Student: The target is a DinB-like domain-containing protein from Cytophagales.

Its sequence is: MNSKLNQLYEKLESQRLQLLEKVKLAPERFNVQPEDNRWSLHQVLAHLVTAEKLSVMYLDKKIQGIDEAGNTGIIEDMKMMVLKVSQRLPLKFTAPKKVVASTPSYISLNELIDDWNTTRQKLKTLLETVQDHQLKRKIFKHFVIGKLNIVHALEFLGEHIAHHLPQINRLLK

The starting minibinder is: GAEALFKELTRRARKELKRRKKAAETDEDDLFAYLTFAGSGDGVSEEEAEENVVLPLAFTIFVDSLQ

Structure prediction before any mutation:
Amino acid sequence: MNSKLNQLYEKLESQRLQLLEKVKLAPERFNVQPEDNRWSLHQVLAHLVTAEKLSVMYLDKKIQGIDEAGNTGIIEDMKMMVLKVSQRLPLKFTAPKKVVASTPSYISLNELIDDWNTTRQKLKTLLETVQDHQLKRKIFKHFVIGKLNIVHALEFLGEHIAHHLPQINRLLK
Amino acid sequence: GAEALFKELTRRARKELKRRKKAAETDEDDLFAYLTFAGSGDGVSEEEAEENVVLPLAFTIFVDSLQ
């Protein structure tokens, strides 16, 4: 695996494992439904898994044309920085209706963890196919900031988990 | 002035947001981008959540115009 991608992957995996360690200590909290219009821990975690699954599916499809794709530059890096800042602010964003409708309901926390493990392994396998000269190829797309590269995709996945951490921590109390 | 520029960029961002949501109905790349788009659904209407995207989107539009 390219060394930059490996560094980002290990950071992302450490983040996921630390999150899951906390969740496993309070399995009774998984299905606790809070007040009206609030997501349970189950729903938030399923949302994170779904976002990663869709991202991996998209990357797997686009990687077939990676050598024909254009390159990102400093403009895309600037846009990604703005996105990172906006994800860390206490601003509320909503999942699109289609994402909510497509988010699975798991039978158990263990089933969710197994699905996330499988998804994360598919991500790792995909990253192992990316060559050094392909790092900047436009093979990912963010709804707000547009076409991005594989490095940006990993940063997005990490920022997405980080965005939901305060929400998850409140649900574990 | 700066106020007039801010209003114009946010107006363009709201128009662009609506266009991208519509494009996601028919374009596979835009659909995937929309489905992976992060957000919190807790007690917040789609309209309220979309206002939180207006500034990042306005910045994107402004930066793209410099090319």
């Amino acid at each position: 695996m390219n060394s930059k991608l490996n560094q980002l992957y290990e950071k992302l995996e450490s983040q996921r494992l630390q999150l899951l360690e906390k969740v496993k200590l309070a399995p009774e909290r998984f299905n606790v439904q809070p007040e009206d219009n609030r997501w349970s821990l189950h729903q938030v975690l399923a949302h994170l898994v779904t976002a990663e699954k869709l991202s991996v599916m998209y990357l797997d499809k686009k990687i077939q044309g990676i050598d024909e794709a254009g390159n990102t530059g400093i403009i895309e890096d600037m846009k990604m920085m703005v996105l990172k800042v906006s994800q860390r602010l206490p601003l509320k964003f909503t999942a699109p209706k289609k994402v909510v409708a497509s988010t699975p309901s798991y039978i158990s926390l263990n089933e969710l963890i197994d699905d996330w493990n499988t998804t994360r392994q598919k991500l790792k396998t995909l990253l192992e196919t990316v060559q050094d000269h392909q790092l900047k190829r436009k093979i990912f797309k963010h709804f707000v900031i547009g076409k991005l590269n594989i490095v940006h995709a990993l940063e997005f996945l990490g920022e997405h988990i980080a965005h939901h951490l305060p929400q998850i921590n409140r649900l574990l109390k | 002035g700066a106020e007039a520029l801010f209003k114009e960029l946010t107006r363009r961002a709201r128009k662009e947001l609506k266009r991208r949501k519509k494009a996601a109905e028919t374009d596979e790349d835009d659909l995937f981008a929309y489905l992976t788009f992060a957000g919190s659904g807790d007690g917040v209407s789609e309209e309220e959540a979309e206002e939180n995207v207006v500034l990042p989107l306005a910045f994107t539009i402004f930066v793209d115009s410099l090319q």

Tutor: All the structures and binding changes here are computer predictions, with no laboratory measurement behind them.

Student: Is L35V+G43T+T60W in the binder predicted to weaken or strengthen binding?

Tutor: Weaken it, so the starting design remains our baseline, the best so far. The shorter V35 keeps the target's V99 but loses L54 and K98. W60 trades the target's I145 for V82 and V144, while T43 only grazes the surface. The binder's S40 also loses its backbone hydrogen bond to the target's F93. No single mutation can be blamed.

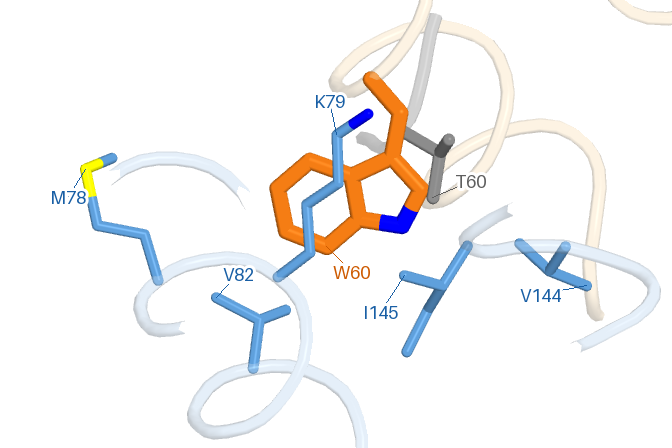
T60W beside the target's K79, V82, V144 and I145, with the old side chain gray, the new one orange and target residues blue. Each close-up shows one of several predicted models, with close polar atoms joined by dashes; only those that persist from model to model count as bonds in the text.

Student: How would you characterise the modelled impact of V44T+N52E on the bound state?

Tutor: It is greatly destabilised, with no reliable placement for the binder. In the baseline, V44 rests on the target's K92, while N52 lies against L91 and F93 and hydrogen-bonds to the K92 backbone. Glutamate cannot donate a hydrogen bond as asparagine does, which may contribute.

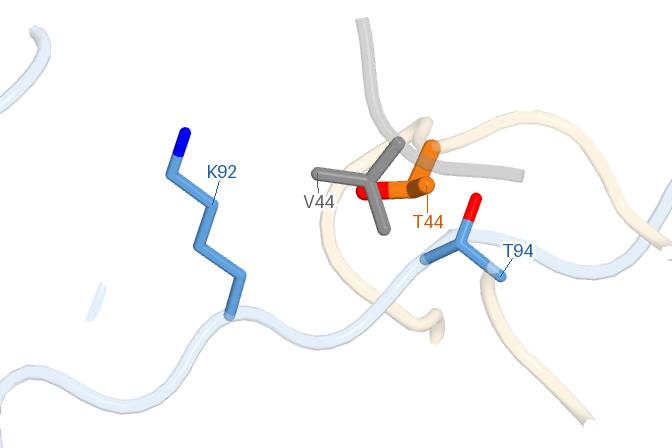
V44T, overlaid on the earlier pose, near the target's K92 and T94.

Student: Is L17V+D29N expected to make a weaker or stronger partner?

Tutor: Much weaker, it appears, and the pose becomes uncertain. L17, in the binder's first helix, normally touches the target's F143, and D29, in the second, forms a salt bridge with K62. Lost reach, lost charge or both could be responsible.

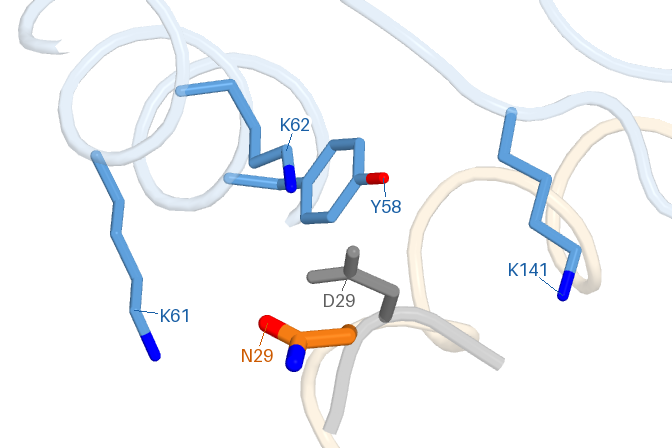
D29N near the target's Y58, K61 and K62.

Student: Is the predicted effect of R20Y+L31K on affinity positive, negative, or null?

Tutor: Strongly negative, with no dependable complex to inspect. The baseline's R20 hydrogen-bonds to the backbone of the target's F143 and V144, an arrangement tyrosine is unlikely to reproduce. L31K also puts a positive charge near the target's K98.

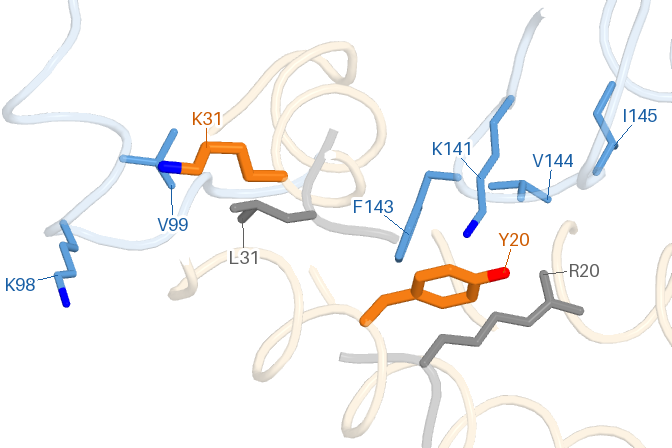
R20Y and L31K with the target's K98, F143 and V144.

Student: Can you tell me whether K21L+D42E improves or worsens predicted binding?

Tutor: It improves it, and both mutations enter the baseline. L21 settles against the target's F143, which lysine only brushed. In the binder's long loop, D42 engaged the target's R38 and W39; the longer E42 instead reaches Q167 and pairs with R170. Either the hydrophobic contact or the relocated salt bridge could account for the gain.

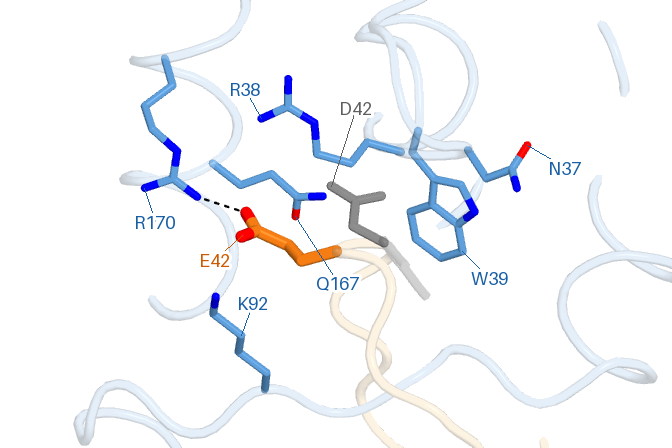
D42E among the target's R38, W39, Q167 and R170.

Student: Is the A33K+A38T+E42R variant predicted to bind more strongly?

Tutor: No, far more weakly, and it finds no convincing pose. A33 sits against the target's K141 and E42 pairs with R170, so both replacements bring like charges together, a plausible cause. A38T adds bulk where alanine scarcely met the target.

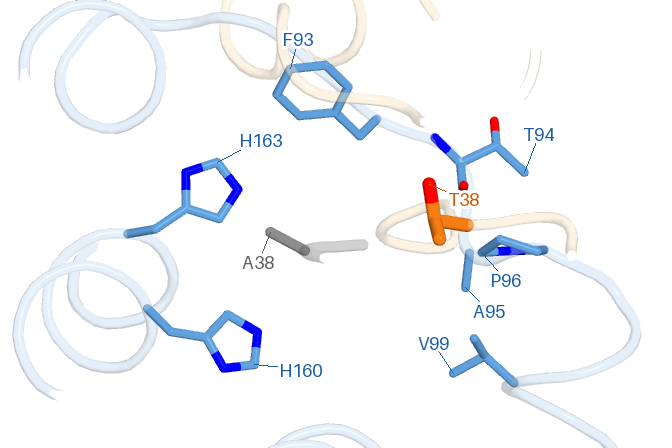
A38T, overlaid on the earlier pose, near the target's F93, P96 and V99.

Student: Does A33G+L35E weaken or strengthen the modelled binding?

Tutor: It weakens it. Without its methyl group, position 33 only skims the target's K141 and F143. E35 still touches L54 and V99, but a carboxylate probably suits those nonpolar target residues poorly. Glycine may also loosen the binder's second helix.

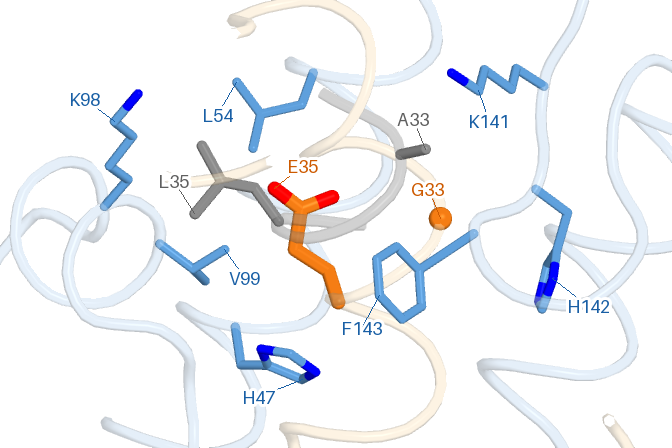
L35E and A33G with the target's L54, V99, K141 and F143.

Student: What impact is P56I+T60V expected to have on the bound state?

Tutor: It stabilises it, giving a new baseline. In the binder's third helix, P56 made only glancing contact, whereas I56 nestles against the target's S86, L91, F93 and V144. V60 keeps K79 but gives up I145. Filling that largely hydrophobic patch and removing a helix proline are attractive explanations, though neither mutation is tested alone.

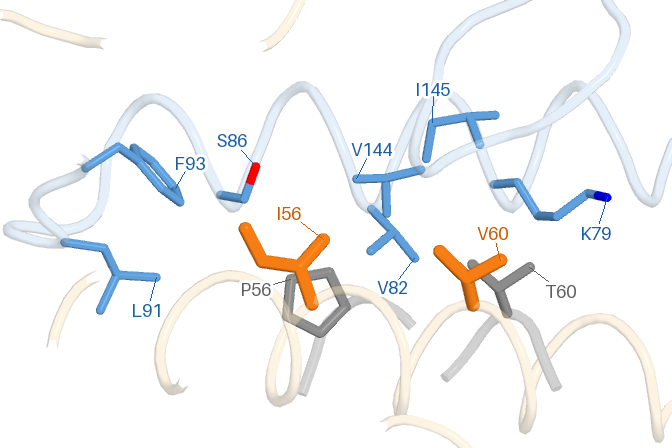
P56I and T60V with the target's K79, S86, L91, F93 and V144.

Student: Is A38E+E42T+E46I a weaker or stronger partner in the predictions?

Tutor: Weaker, it appears. T42 gives up the glutamate's salt bridge to the target's R170 and its contact with K92. E38 and I46 only brush the target around T94, so they seem to offer little in return.

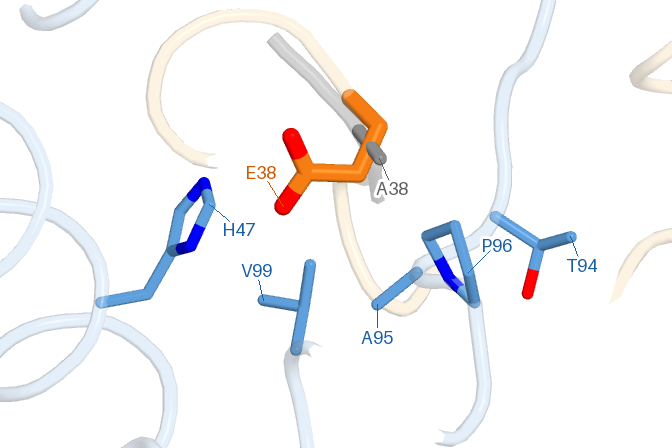
A38E near the target's H47, T94 and A95.

Student: Is the computed effect of D29E+D64L on affinity positive, negative, or null?

Tutor: Strongly negative. D29 pairs with the target's K61 and K62 in the baseline; E29 keeps K62 and gains a hydrogen bond to Y58, but loses K61. L64 still touches the target's K79 but cannot form a salt bridge. Poorer charge pairing at these lysines is a likely cause.

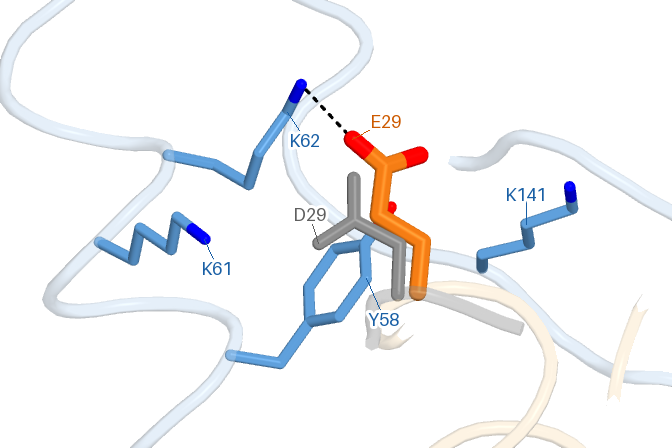
D29E beside the target's Y58, K61 and K62.

Student: Would A33V+I56S+D64Y be expected to improve or worsen binding?

Tutor: Worsen it greatly, leaving no trustworthy pose. Valine may crowd the spot where A33 meets the target's K141 and F143. Serine removes the hydrophobic bulk of I56 against L91 and F93, and tyrosine removes the charge facing K79. Any of these could matter.

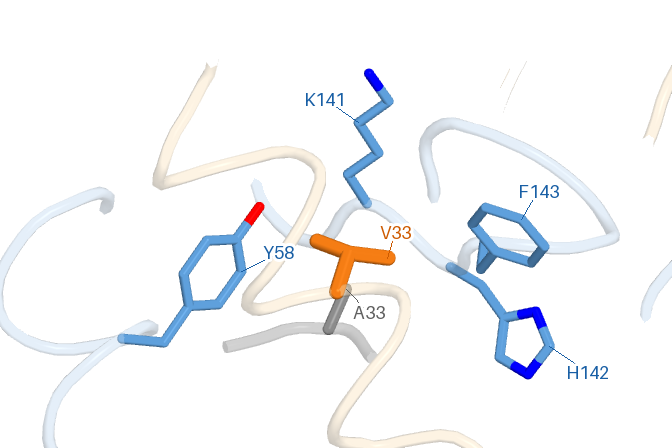
A33V near the target's K141, H142 and F143.

Student: Is the T36I+A38G+G43P variant predicted to bind more strongly?

Tutor: Yes, and it becomes the baseline. I36 keeps the target's L54 and F156 and swaps A51 for S55, bringing a fully nonpolar side chain to a mostly nonpolar site. P43 rests on the target's D36 and R38, which glycine hardly reached. G38 makes only light contacts, but its flexibility may help the neighbouring G39 form its new backbone hydrogen bond to the target's H47. The credit belongs to the set.

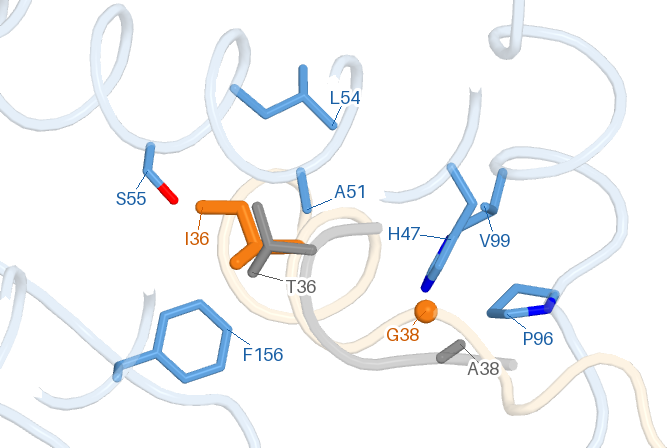
T36I and A38G with the target's H47, L54, S55, P96 and F156.

Student: Does L31E+D64E weaken or strengthen predicted binding?

Tutor: Neither; it is about steady, so the baseline stays. E64 preserves the salt bridge to the target's K79. E31 adds one to K98, which leucine barely reached, yet there is no net gain. Exposed salt bridges often contribute little, because water competes for both partners.

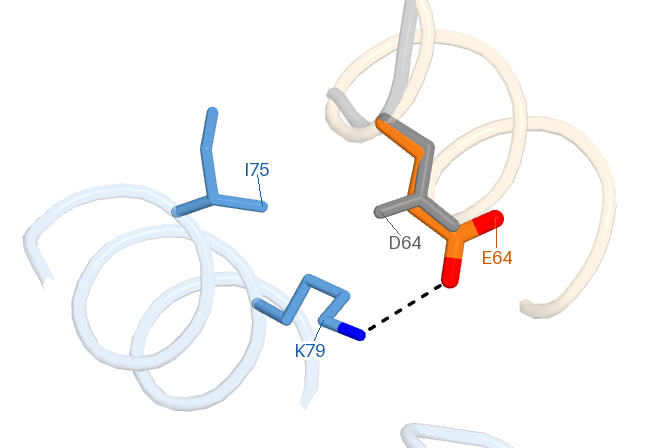
D64E beside the target's I75 and K79.

Student: How would you characterise the modelled impact of F37P+A49S+V53I?

Tutor: The bound state is stabilised, and all three carry forward. P37 gives up the phenylalanine's contacts with the target's F93, F143 and V144, keeps H142 and gains a backbone hydrogen bond to H160. The binder's A33 now bonds backbone to backbone with F143. S49 adds hydrogen bonds to the target's T94, while I53 stays on F93. These polar links, perhaps with a stiffer loop, seem to outweigh the lost ring.

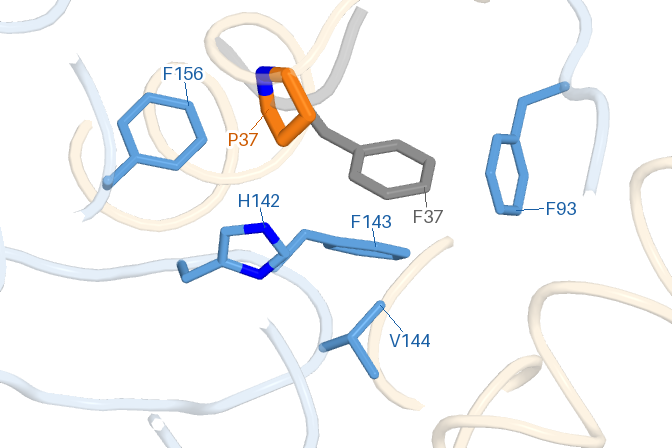
F37P with the target's F93, H142, F143 and V144.

Student: Is L21A+F32R+I36K expected to be a weaker or stronger partner?

Tutor: Far weaker. A21 hardly reaches the target's F143. R32 loses the phenylalanine's contacts with L54 and Y58 and sits near the like-charged K61. K36 leaves the site formed by the target's L54, S55, F140 and F156. All three sacrifice hydrophobic packing, which probably explains the drop.

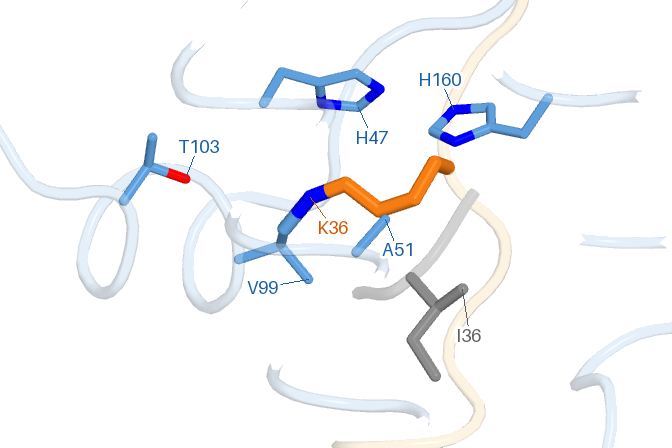
I36K, with the old binder overlaid on the new pose, near the target's H47 and A51.

Student: Is the predicted effect of P37F+G38A on affinity positive, negative, or null?

Tutor: Negative. F37 regains the target's F93, F143 and V144, and A38 rests on P96. However, the backbone hydrogen bonds from position 37 to H160 and from A33 to F143 vanish. Since S49 and I53 are still present, the proline and glycine pair appears valuable in itself, perhaps by shaping the loop.

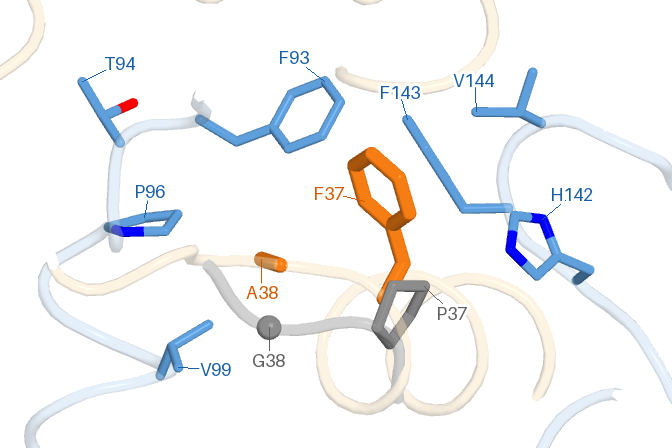
P37F and G38A with the target's F93, P96, H142, F143 and V144.

Student: Can you tell me whether L17V+E42K improves or worsens computed binding?

Tutor: It worsens it sharply. E42 pairs with the target's R38 and R170 in this baseline, and K42 turns that attraction into likely repulsion. V17 also draws back from the target's F143. L17V and a positive residue at 42 each appear in earlier large losses, always with other mutations, so their shares are unknown.

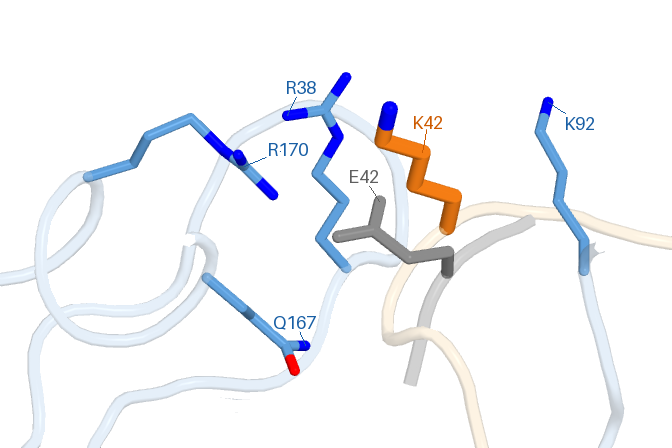
E42K among the target's R38, K92 and R170.

Student: Is the Y34F+S40V variant predicted to bind more strongly?

Tutor: No, much more weakly. F34 keeps the target's P96 but loses F143. V40 gains packing against W39, H47, F93 and A95, yet loses the serine's hydrogen bonds to the F93 backbone. Both mutations remove a hydroxyl, and the extra nonpolar contact apparently cannot compensate.

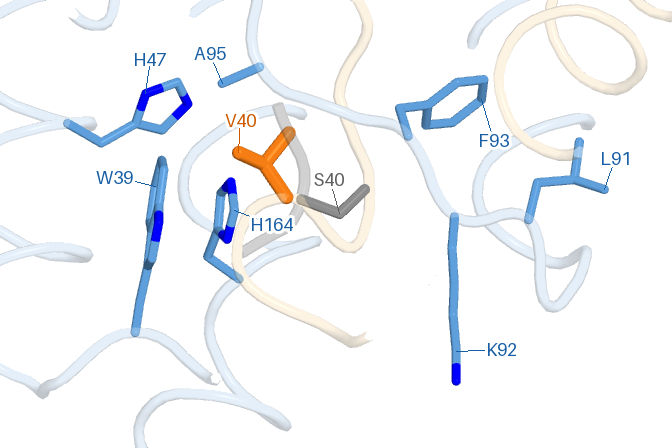
S40V with the target's W39, H47, F93 and A95.

Student: Which design comes out best overall?

Tutor: The baseline from round 14, carrying K21L+T36I+F37P+A38G+D42E+G43P+A49S+V53I+P56I+T60V. It is predicted to bind far better than the start, with a confidently modelled interface.

Its sequence is: GAEALFKELTRRARKELKRRLKAAETDEDDLFAYLIPGGSGEPVSEEESEENIVLILAFVIFVDSLQ

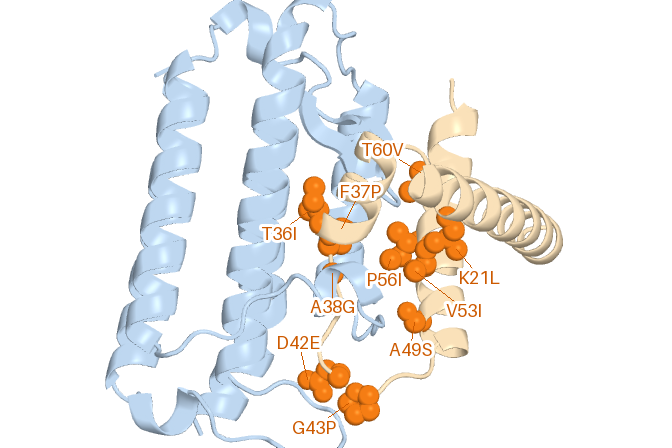
The final complex, with the target pale blue, the binder pale orange and side chains that differ from the start as orange spheres.

Student: What does this target want from a binder?

Tutor: Allowing that the mutations come in groups, the predictions favor nonpolar side chains on three target patches: L17 and L21 on F143, F32 and I36 around L54, and I56 against L91, F93 and V144. The binder's L35 and Y34 cover the region around P96, with a small alanine at 33 beside K141.

They favor acids facing the target's basic residues: aspartate at 29 for K61 and K62, glutamate at 42 for R38 and R170, and either at 64 for K79. They also favor hydrogen bonds to the target's backbone from R20, S40, S49 and N52, and a loop containing P37, G38 and P43.

The changes to avoid, on these predictions, are positive charges at 32, 33, 36 or 42, smaller or charged replacements on the hydrophobic patches, and trading the loop's hydrogen bonds for bulk.